Interviewer: A tryptophan sits on a helix at this site, among several methionines. It belongs to our target, a DUF2383 domain-containing protein from Candidatus Avoscillospira.

The target sequence is: MQEDTLNLLADCSAGIKMALSTIDGILPGVQDHTLRQKLKDSVSTHHRIQDETLSMLQALGGSDKEPSAMAKSMSWLKTNTKMALGDDTTAAYLVADGCDMGVKSLCRSRNRYPAAQKEAKSIAEQLIDCEEKLSASMRPFL

The starting design, a 92-residue minibinder, is: SPLKAWFRAVLDQFGPDTLDGINFLARQLAIIGRNIPRRARRRYLRKLRREFREVERLAERTGDPDEVNDVAADVAEELFPELIAEKEAAAS

Predicted starting complex, target first:
């Protein structure tokens, strides 16, 4: 029960960190105002869910893995992202693809940890909904 | 290197599902490469498919995700700077 809860929360936190890392790298190269705003709105939602996820992990004695490696990697990605992306369509495609994979991964995690506490399952559902909405919002820009 | 560390962090998010991680990373690199000139893009995609197919074969032979993800991150670290160089050449 608590092991399933910790594992589900860890997967949620990892998924959020990956999504935030991707958007953070993409945002500087985004030109379209609407696209940029949708990405920023989703960043705010991801941060809110992450705060809840980390709070619950901490309360249960769990922890995230390798935050310093992730931070260092993010710094490098920020420096090089503008040259890698090139346009808004590429940005939308990368974000949509990442969201679709994220939903798949979260659904698999939820299935693997059926004994997780209701509160952790609620976090996973919120995150799945967040990824689905972000993916849908990218489609007009593909 | 910091670049390899980032690719490793991405791959590690997939836990034991290493084939999903490999396919995701390869697809992301292919998406980033879509806007380089067609001849260079074709050459890049052929190399990308070949390199990551070799990683997939490794994943099928071993049950060690750490080994698979390390090799996958090496492949990505080799390919990504080449992709950036092609994008820079196309932009100038």

Designer: That tryptophan is the target's W76. Every structure and outcome here is a computed prediction, with no experimental check.

Interviewer: Take the binder mutation I32->L. On its second helix, I32 rests against the target's L94. Is the variant a predicted upgrade or downgrade for binding?

Designer: An upgrade, and it becomes the baseline. Leucine keeps L94 and also reaches the target's A84. Branching farther from the backbone probably suits the space between them.

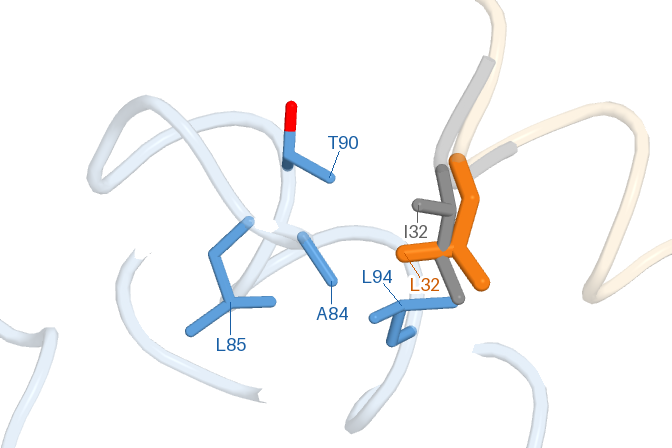
I32->L beside target A84, L85, T90 and L94, with the old side chain gray, the new one orange and the target's residues blue. Dashes in these pictures mark polar contacts in a single prediction; only those that persist from model to model count as bonds in the text.

Interviewer: On the binder's first helix, W6 touches target M18, S21, S73 and L77, with a backbone hydrogen bond to S73. What would you expect W6->Y to do to binding?

Designer: Probably weaken it greatly. Tyrosine adds target W76 but loses S21, while binder Q13 and Q28 lose their packing against target M18 and L94. Its hydroxyl may sit poorly in this largely nonpolar patch.

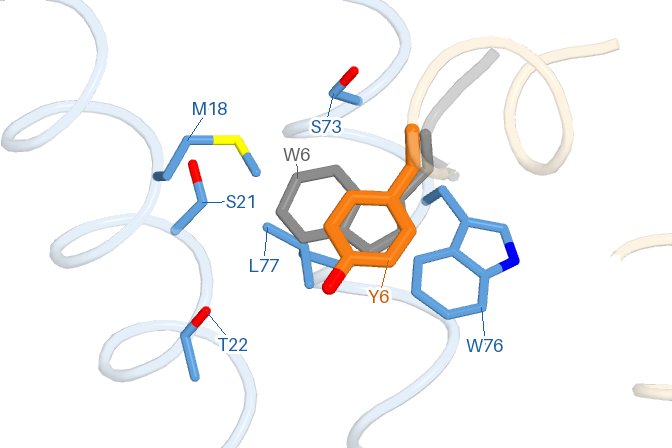
W6->Y with target M18, S21, S73, W76 and L77.

Interviewer: The binder's F24, on the second helix, lies against target D97, G98 and M101. Does F24->Y weaken or strengthen the modelled association?

Designer: It weakens it. The ring keeps G98 and M101 but leaves D97. Glycine lets a ring lie close to the target helix, perhaps too close to accommodate an added hydroxyl.

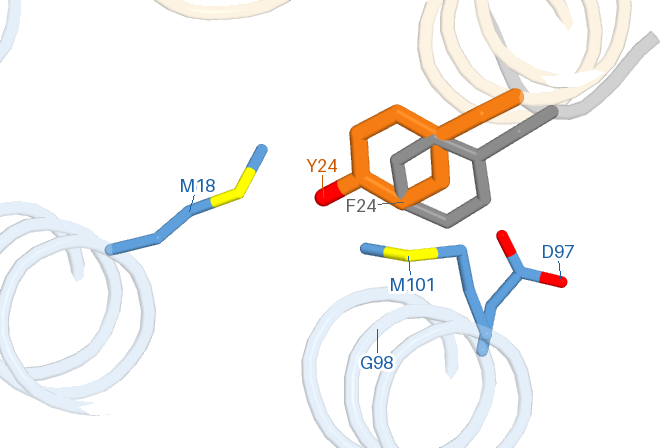
F24->Y with target M18, D97, G98 and M101.

Interviewer: Early in the binder's first helix, L3 leans on target W76. Is L3->F a predicted upgrade or downgrade?

Designer: A large downgrade. Phenylalanine still touches W76, so the contacts don't explain it. Evidently, offering one aromatic ring another does not guarantee a better fit.

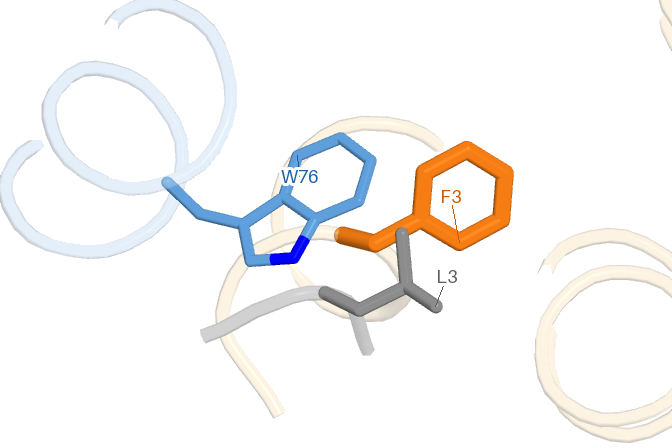
L3->F with target W76.

Interviewer: The binder's L32 now spans target A84 and L94. What do you expect from L32->D?

Designer: Probably much weaker binding, and the variant has no reliably predicted placement on the target. Isoleucine and leucine both offer hydrocarbon to this spot, whereas aspartate would likely bury a charge without a partner.

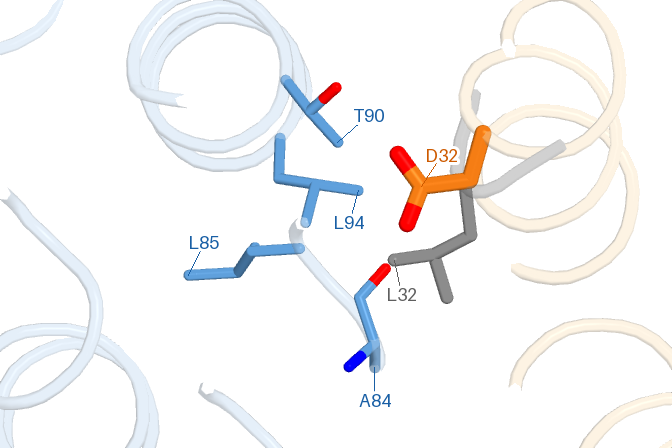
L32->D laid onto the earlier design's pose, with target A84, L85, T90 and L94.

Interviewer: A9, on the binder's first helix, only grazes target M18. Does A9->I weaken or strengthen the predicted association?

Designer: It weakens it sharply. Isoleucine meets target M70, but binder I31 loses contact with target D97. A bulky, branched residue here may disturb how the binder's helices settle onto the target.

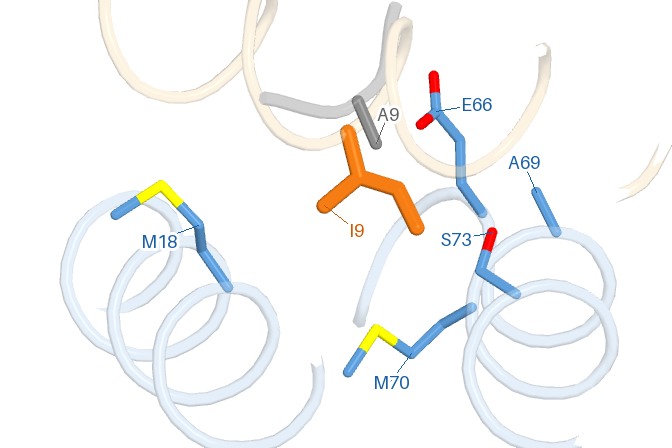
A9->I with target M18, E66, A69, M70 and S73.

Interviewer: Consider A5->E/I84->L. The binder's A5, on the first helix, skims target S73, while its I84, on the fourth, contacts target M83 and A84. Is that a predicted upgrade or downgrade?

Designer: An upgrade, and both mutations enter the baseline. E5 just brushes target A69 and S73, and L84 keeps the same partners. Both replacements generally favor helices more than isoleucine does, but the contacts offer no clear explanation, and neither mutation can take the credit alone.

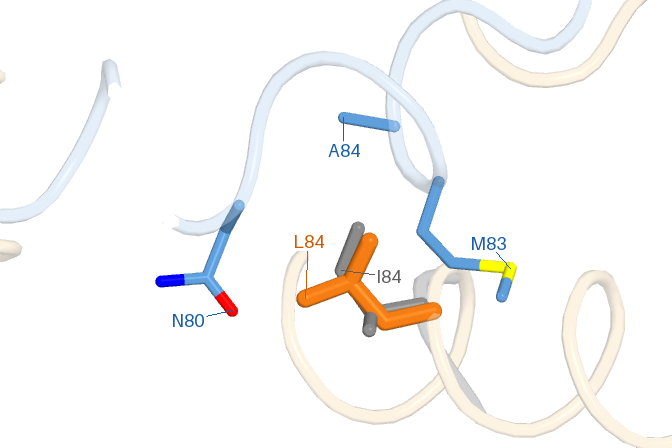
I84->L with target N80, M83 and A84.

Interviewer: On the binder's second helix, R27 lies against target D97 and forms a salt bridge with it. What would you expect R27->Y to do?

Designer: Probably weaken binding severely; no dependable binding position emerges. Tyrosine cannot supply the positive charge that complements D97, and its rigid ring may fit poorly where arginine could bend.

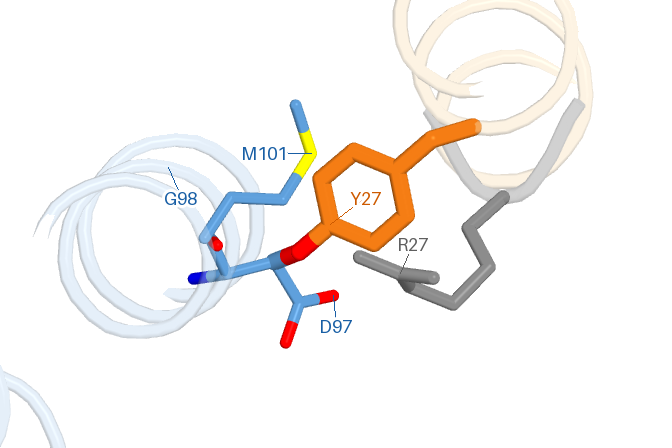
R27->Y with target D97, G98 and M101.

Interviewer: The binder's F80, on the fourth helix, touches target W76 and A84. Does F80->K weaken or strengthen the modelled association?

Designer: It weakens it. Lysine keeps W76 but loses A84. Binder P2 also loses a backbone hydrogen bond to target S73, and binder W6 loses target S21 and M70. A slender, charged chain probably fills this space less well than a ring.

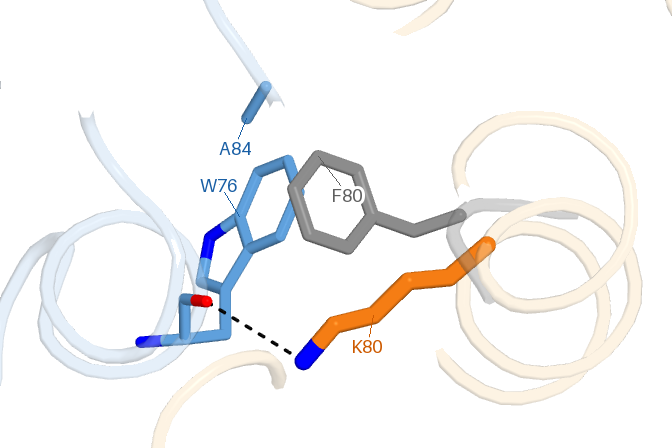
F80->K with target W76 and A84.

Interviewer: Q13, on the binder's first helix, rests on target M18. Is Q13->V a predicted upgrade or downgrade?

Designer: An upgrade, so V13 joins the baseline. Valine keeps M18, although binder W6 loses that contact and binder F24 loses target D97. A compact nonpolar side chain plausibly suits methionine better than a polar amide does.

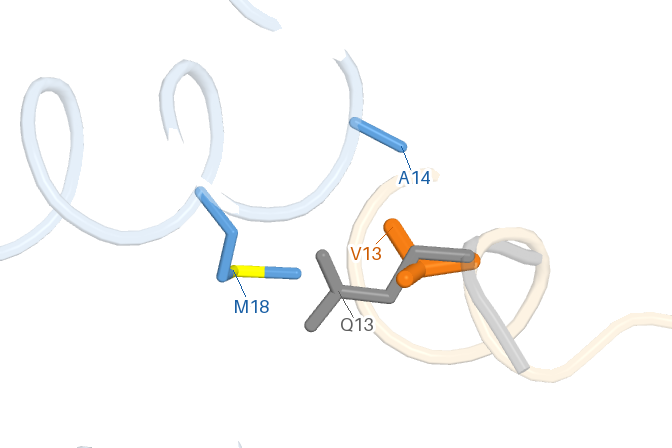
Q13->V with target A14 and M18.

Interviewer: E88, on the binder's fourth helix, touches target M83. What do you expect E88->R to do to binding?

Designer: Probably nothing much, and the baseline keeps E88. Arginine also touches M83. Since reversing the charge matters little, the contact likely uses the hydrocarbon stretch that both side chains share.

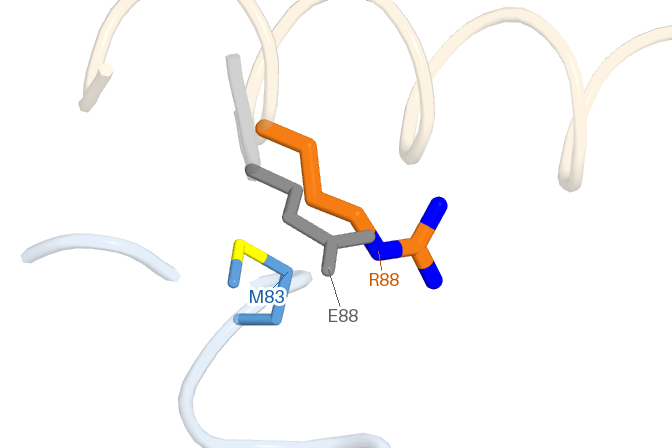
E88->R with target M83.

Interviewer: The binder's T62 lies in a loop, without lasting contact with the target. Does T62->S weaken or strengthen the predicted association?

Designer: It weakens it. Serine makes no lasting contact either, so the interface gives no explanation. Threonine's methyl group might help support the binder's own fold.

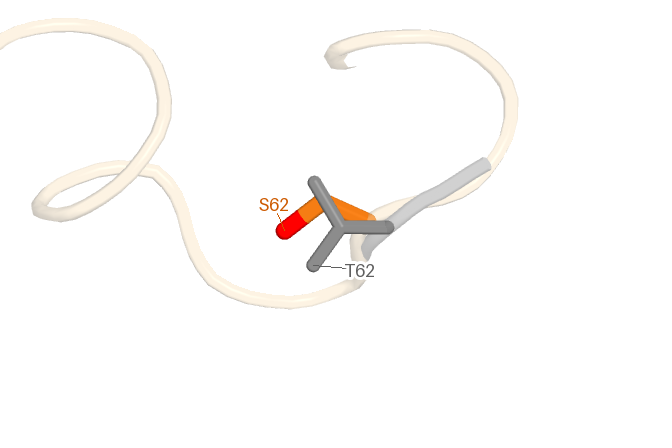
T62->S, with no target residue close enough to be drawn.

Interviewer: N23, on the binder's second helix, has no consistent target partner. Is N23->G a predicted upgrade or downgrade?

Designer: Neither; it is a sideways move, and N23 stays. Glycine has no partner either. Binder N35 loses its hydrogen bond to the backbone of target L85, and binder E88 loses target M83, apparently at little cost.

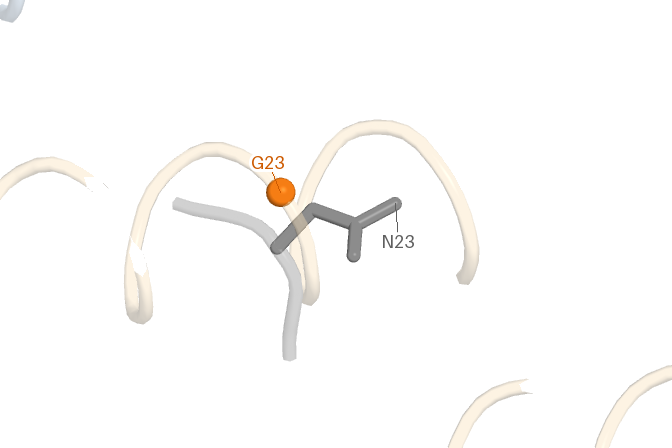
N23->G, with no target residue close enough to be drawn.

Interviewer: Take W6->F/E54->R. The binder's W6 now touches target S21, M70, S73, M74 and L77, while its E54, on the third helix, has no steady partner. What do you expect?

Designer: Probably little change in binding, and neither is kept. F6 retains S73, M74 and L77 and makes a backbone hydrogen bond to S73; R54 stays out of contact. This suggests that tyrosine's trouble is its hydroxyl more than its smaller ring, though R54 could be masking a cost.

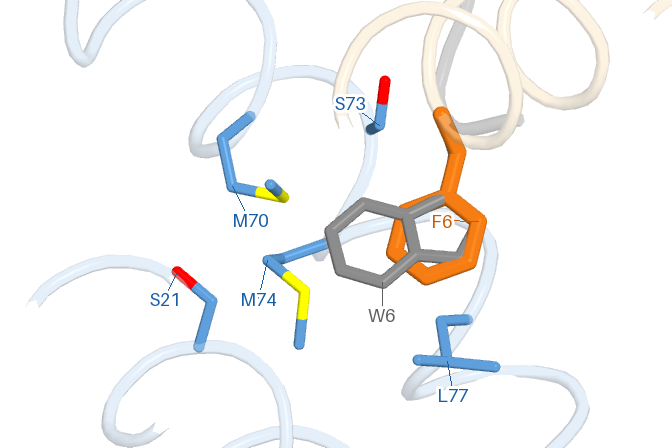
W6->F with target S21, M70, S73, M74 and L77.

Interviewer: In this baseline, the binder's A9 sits against target M70. Does A9->P weaken or strengthen the modelled association?

Designer: It weakens it greatly. Proline has no steady target contact, the binder shifts, and its W6 loses target S21, M70 and M74. Proline probably distorts the helix. Together with isoleucine, it suggests this position needs something small and helix-friendly.

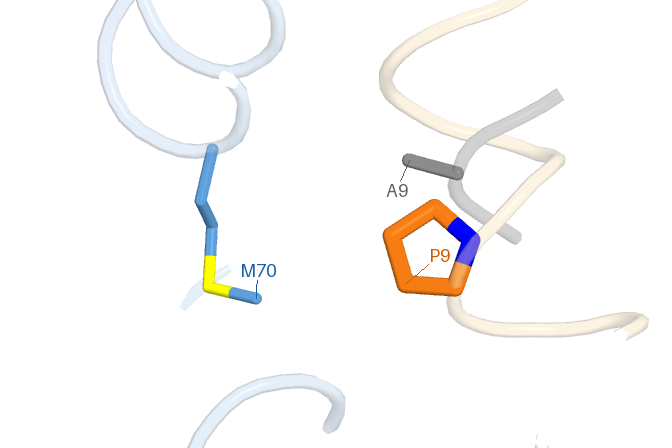
A9->P with target M70.

Interviewer: Consider D17->G/K87->N. The binder's loop residue D17 forms a salt bridge with target R108. Its K87, on the fourth helix, touches target M83 and A84 and hydrogen-bonds to the A84 backbone. Is this a predicted upgrade or downgrade?

Designer: A downgrade. Glycine gives up the salt bridge, while asparagine keeps the hydrogen bond but loses the packing. Binder N35 also trades a hydrogen bond to the target's L85 backbone for one to T90. Either mutation, or both, could be responsible.

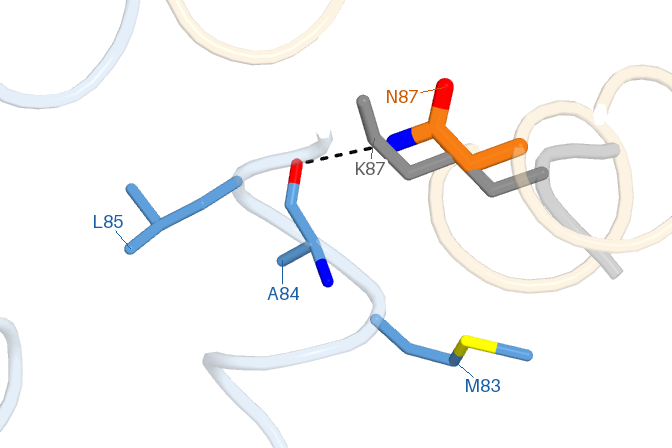
K87->N with target M83, A84 and L85.

Interviewer: On the binder's second helix, R34 forms a salt bridge with target D87, lies against T89, T90 and Y93, and hydrogen-bonds to T90. What would you expect R34->H to do to binding?

Designer: Probably weaken it. Histidine holds none of those contacts steadily, likely because it is shorter and mostly uncharged. Elsewhere, binder F24 regains target D97 and binder E88 loses target M83.

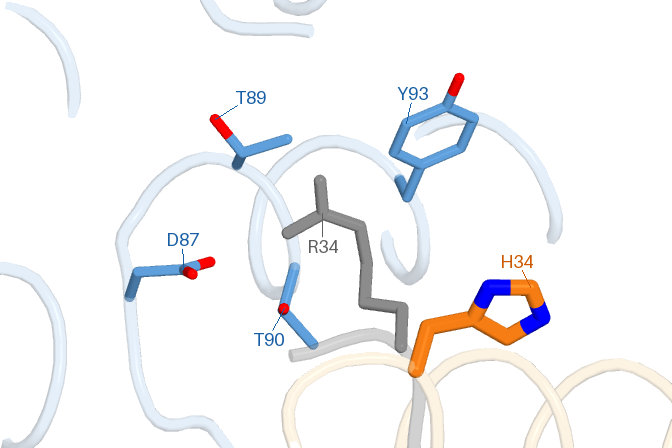
R34->H with target D87, T89, T90 and Y93.

Interviewer: The binder's Q28, on the same helix, rests on target L94 and hydrogen-bonds to its backbone and to D97. Does Q28->R weaken or strengthen the predicted association?

Designer: It weakens it drastically, leaving the binder's placement uncertain. Arginine might seem a natural partner for D97, but it is probably too long for a space where glutamine's amide fits both backbone and side chain.

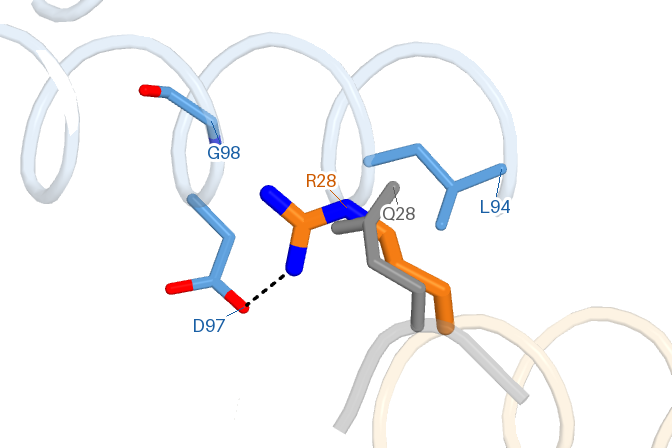
Q28->R with target L94, D97 and G98.

Interviewer: At the start of the binder's first helix, P2 only brushes target S73 and W76. Is P2->W a predicted upgrade or downgrade?

Designer: A large downgrade. Tryptophan does settle against W76, so the contacts leave the loss unexplained. Proline often suits the beginning of a helix, and a bulky replacement may unsettle that end.

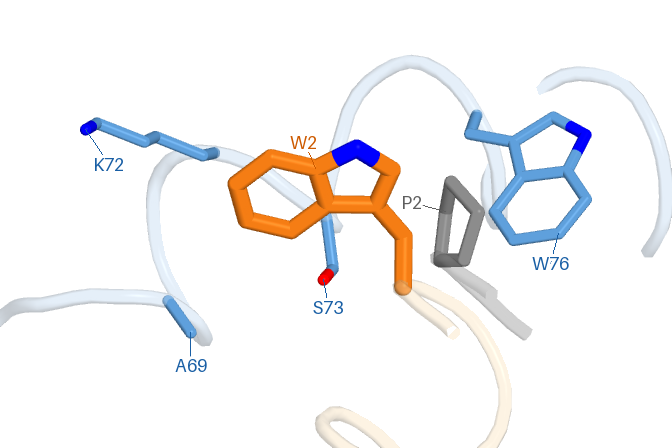
P2->W with target A69, K72, S73 and W76.

Interviewer: Which design comes out best overall?

Designer: The one carrying A5->E/Q13->V/I32->L/I84->L. It is predicted to bind far better than the start, with a confidently modelled interface.

Its sequence is: SPLKEWFRAVLDVFGPDTLDGINFLARQLAILGRNIPRRARRRYLRKLRREFREVERLAERTGDPDEVNDVAADVAEELFPELLAEKEAAAS

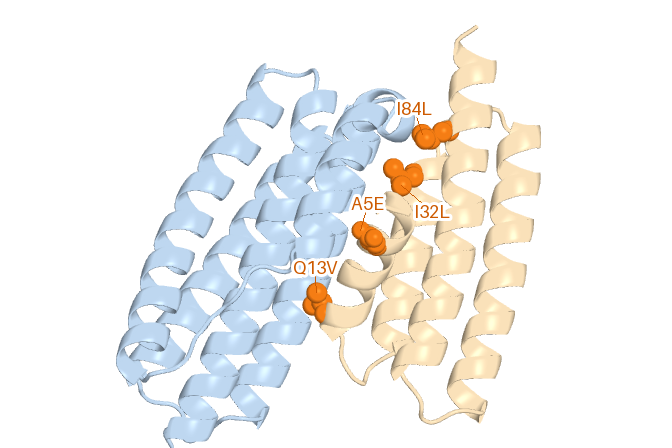
The whole final complex, with the target pale blue, the binder pale orange and the side chains that differ from the start as orange spheres.

Interviewer: What does this target want from a binder?

Designer: The predictions favor closely fitted nonpolar packing alongside specific polar partners. On the binder's first helix, that means leucine at 3 against target W76, tryptophan or possibly phenylalanine at 6 against M74 and L77, alanine at 9 by M70, and valine at 13 on M18. Farther along, they favor phenylalanine at binder position 24 over target G98 and M101, leucine at 32 between A84 and L94, and phenylalanine at 80 against W76 and A84.

For polar contacts, they favor binder R27 and Q28 at target D97, and binder R34 at target D87. The binder's D17 and D20 pair with target R108, and its L84 and K87 cover target M83 and A84, though none of these is varied alone. Binder positions 23 and 88 look more tolerant, while T62 is worth keeping despite lying off the interface.

The predictions discourage extra bulk at binder positions 2, 3, 9 and 28, tyrosine at 6, 24 and 27, charge at 32 and 80, histidine at 34, and proline at 9.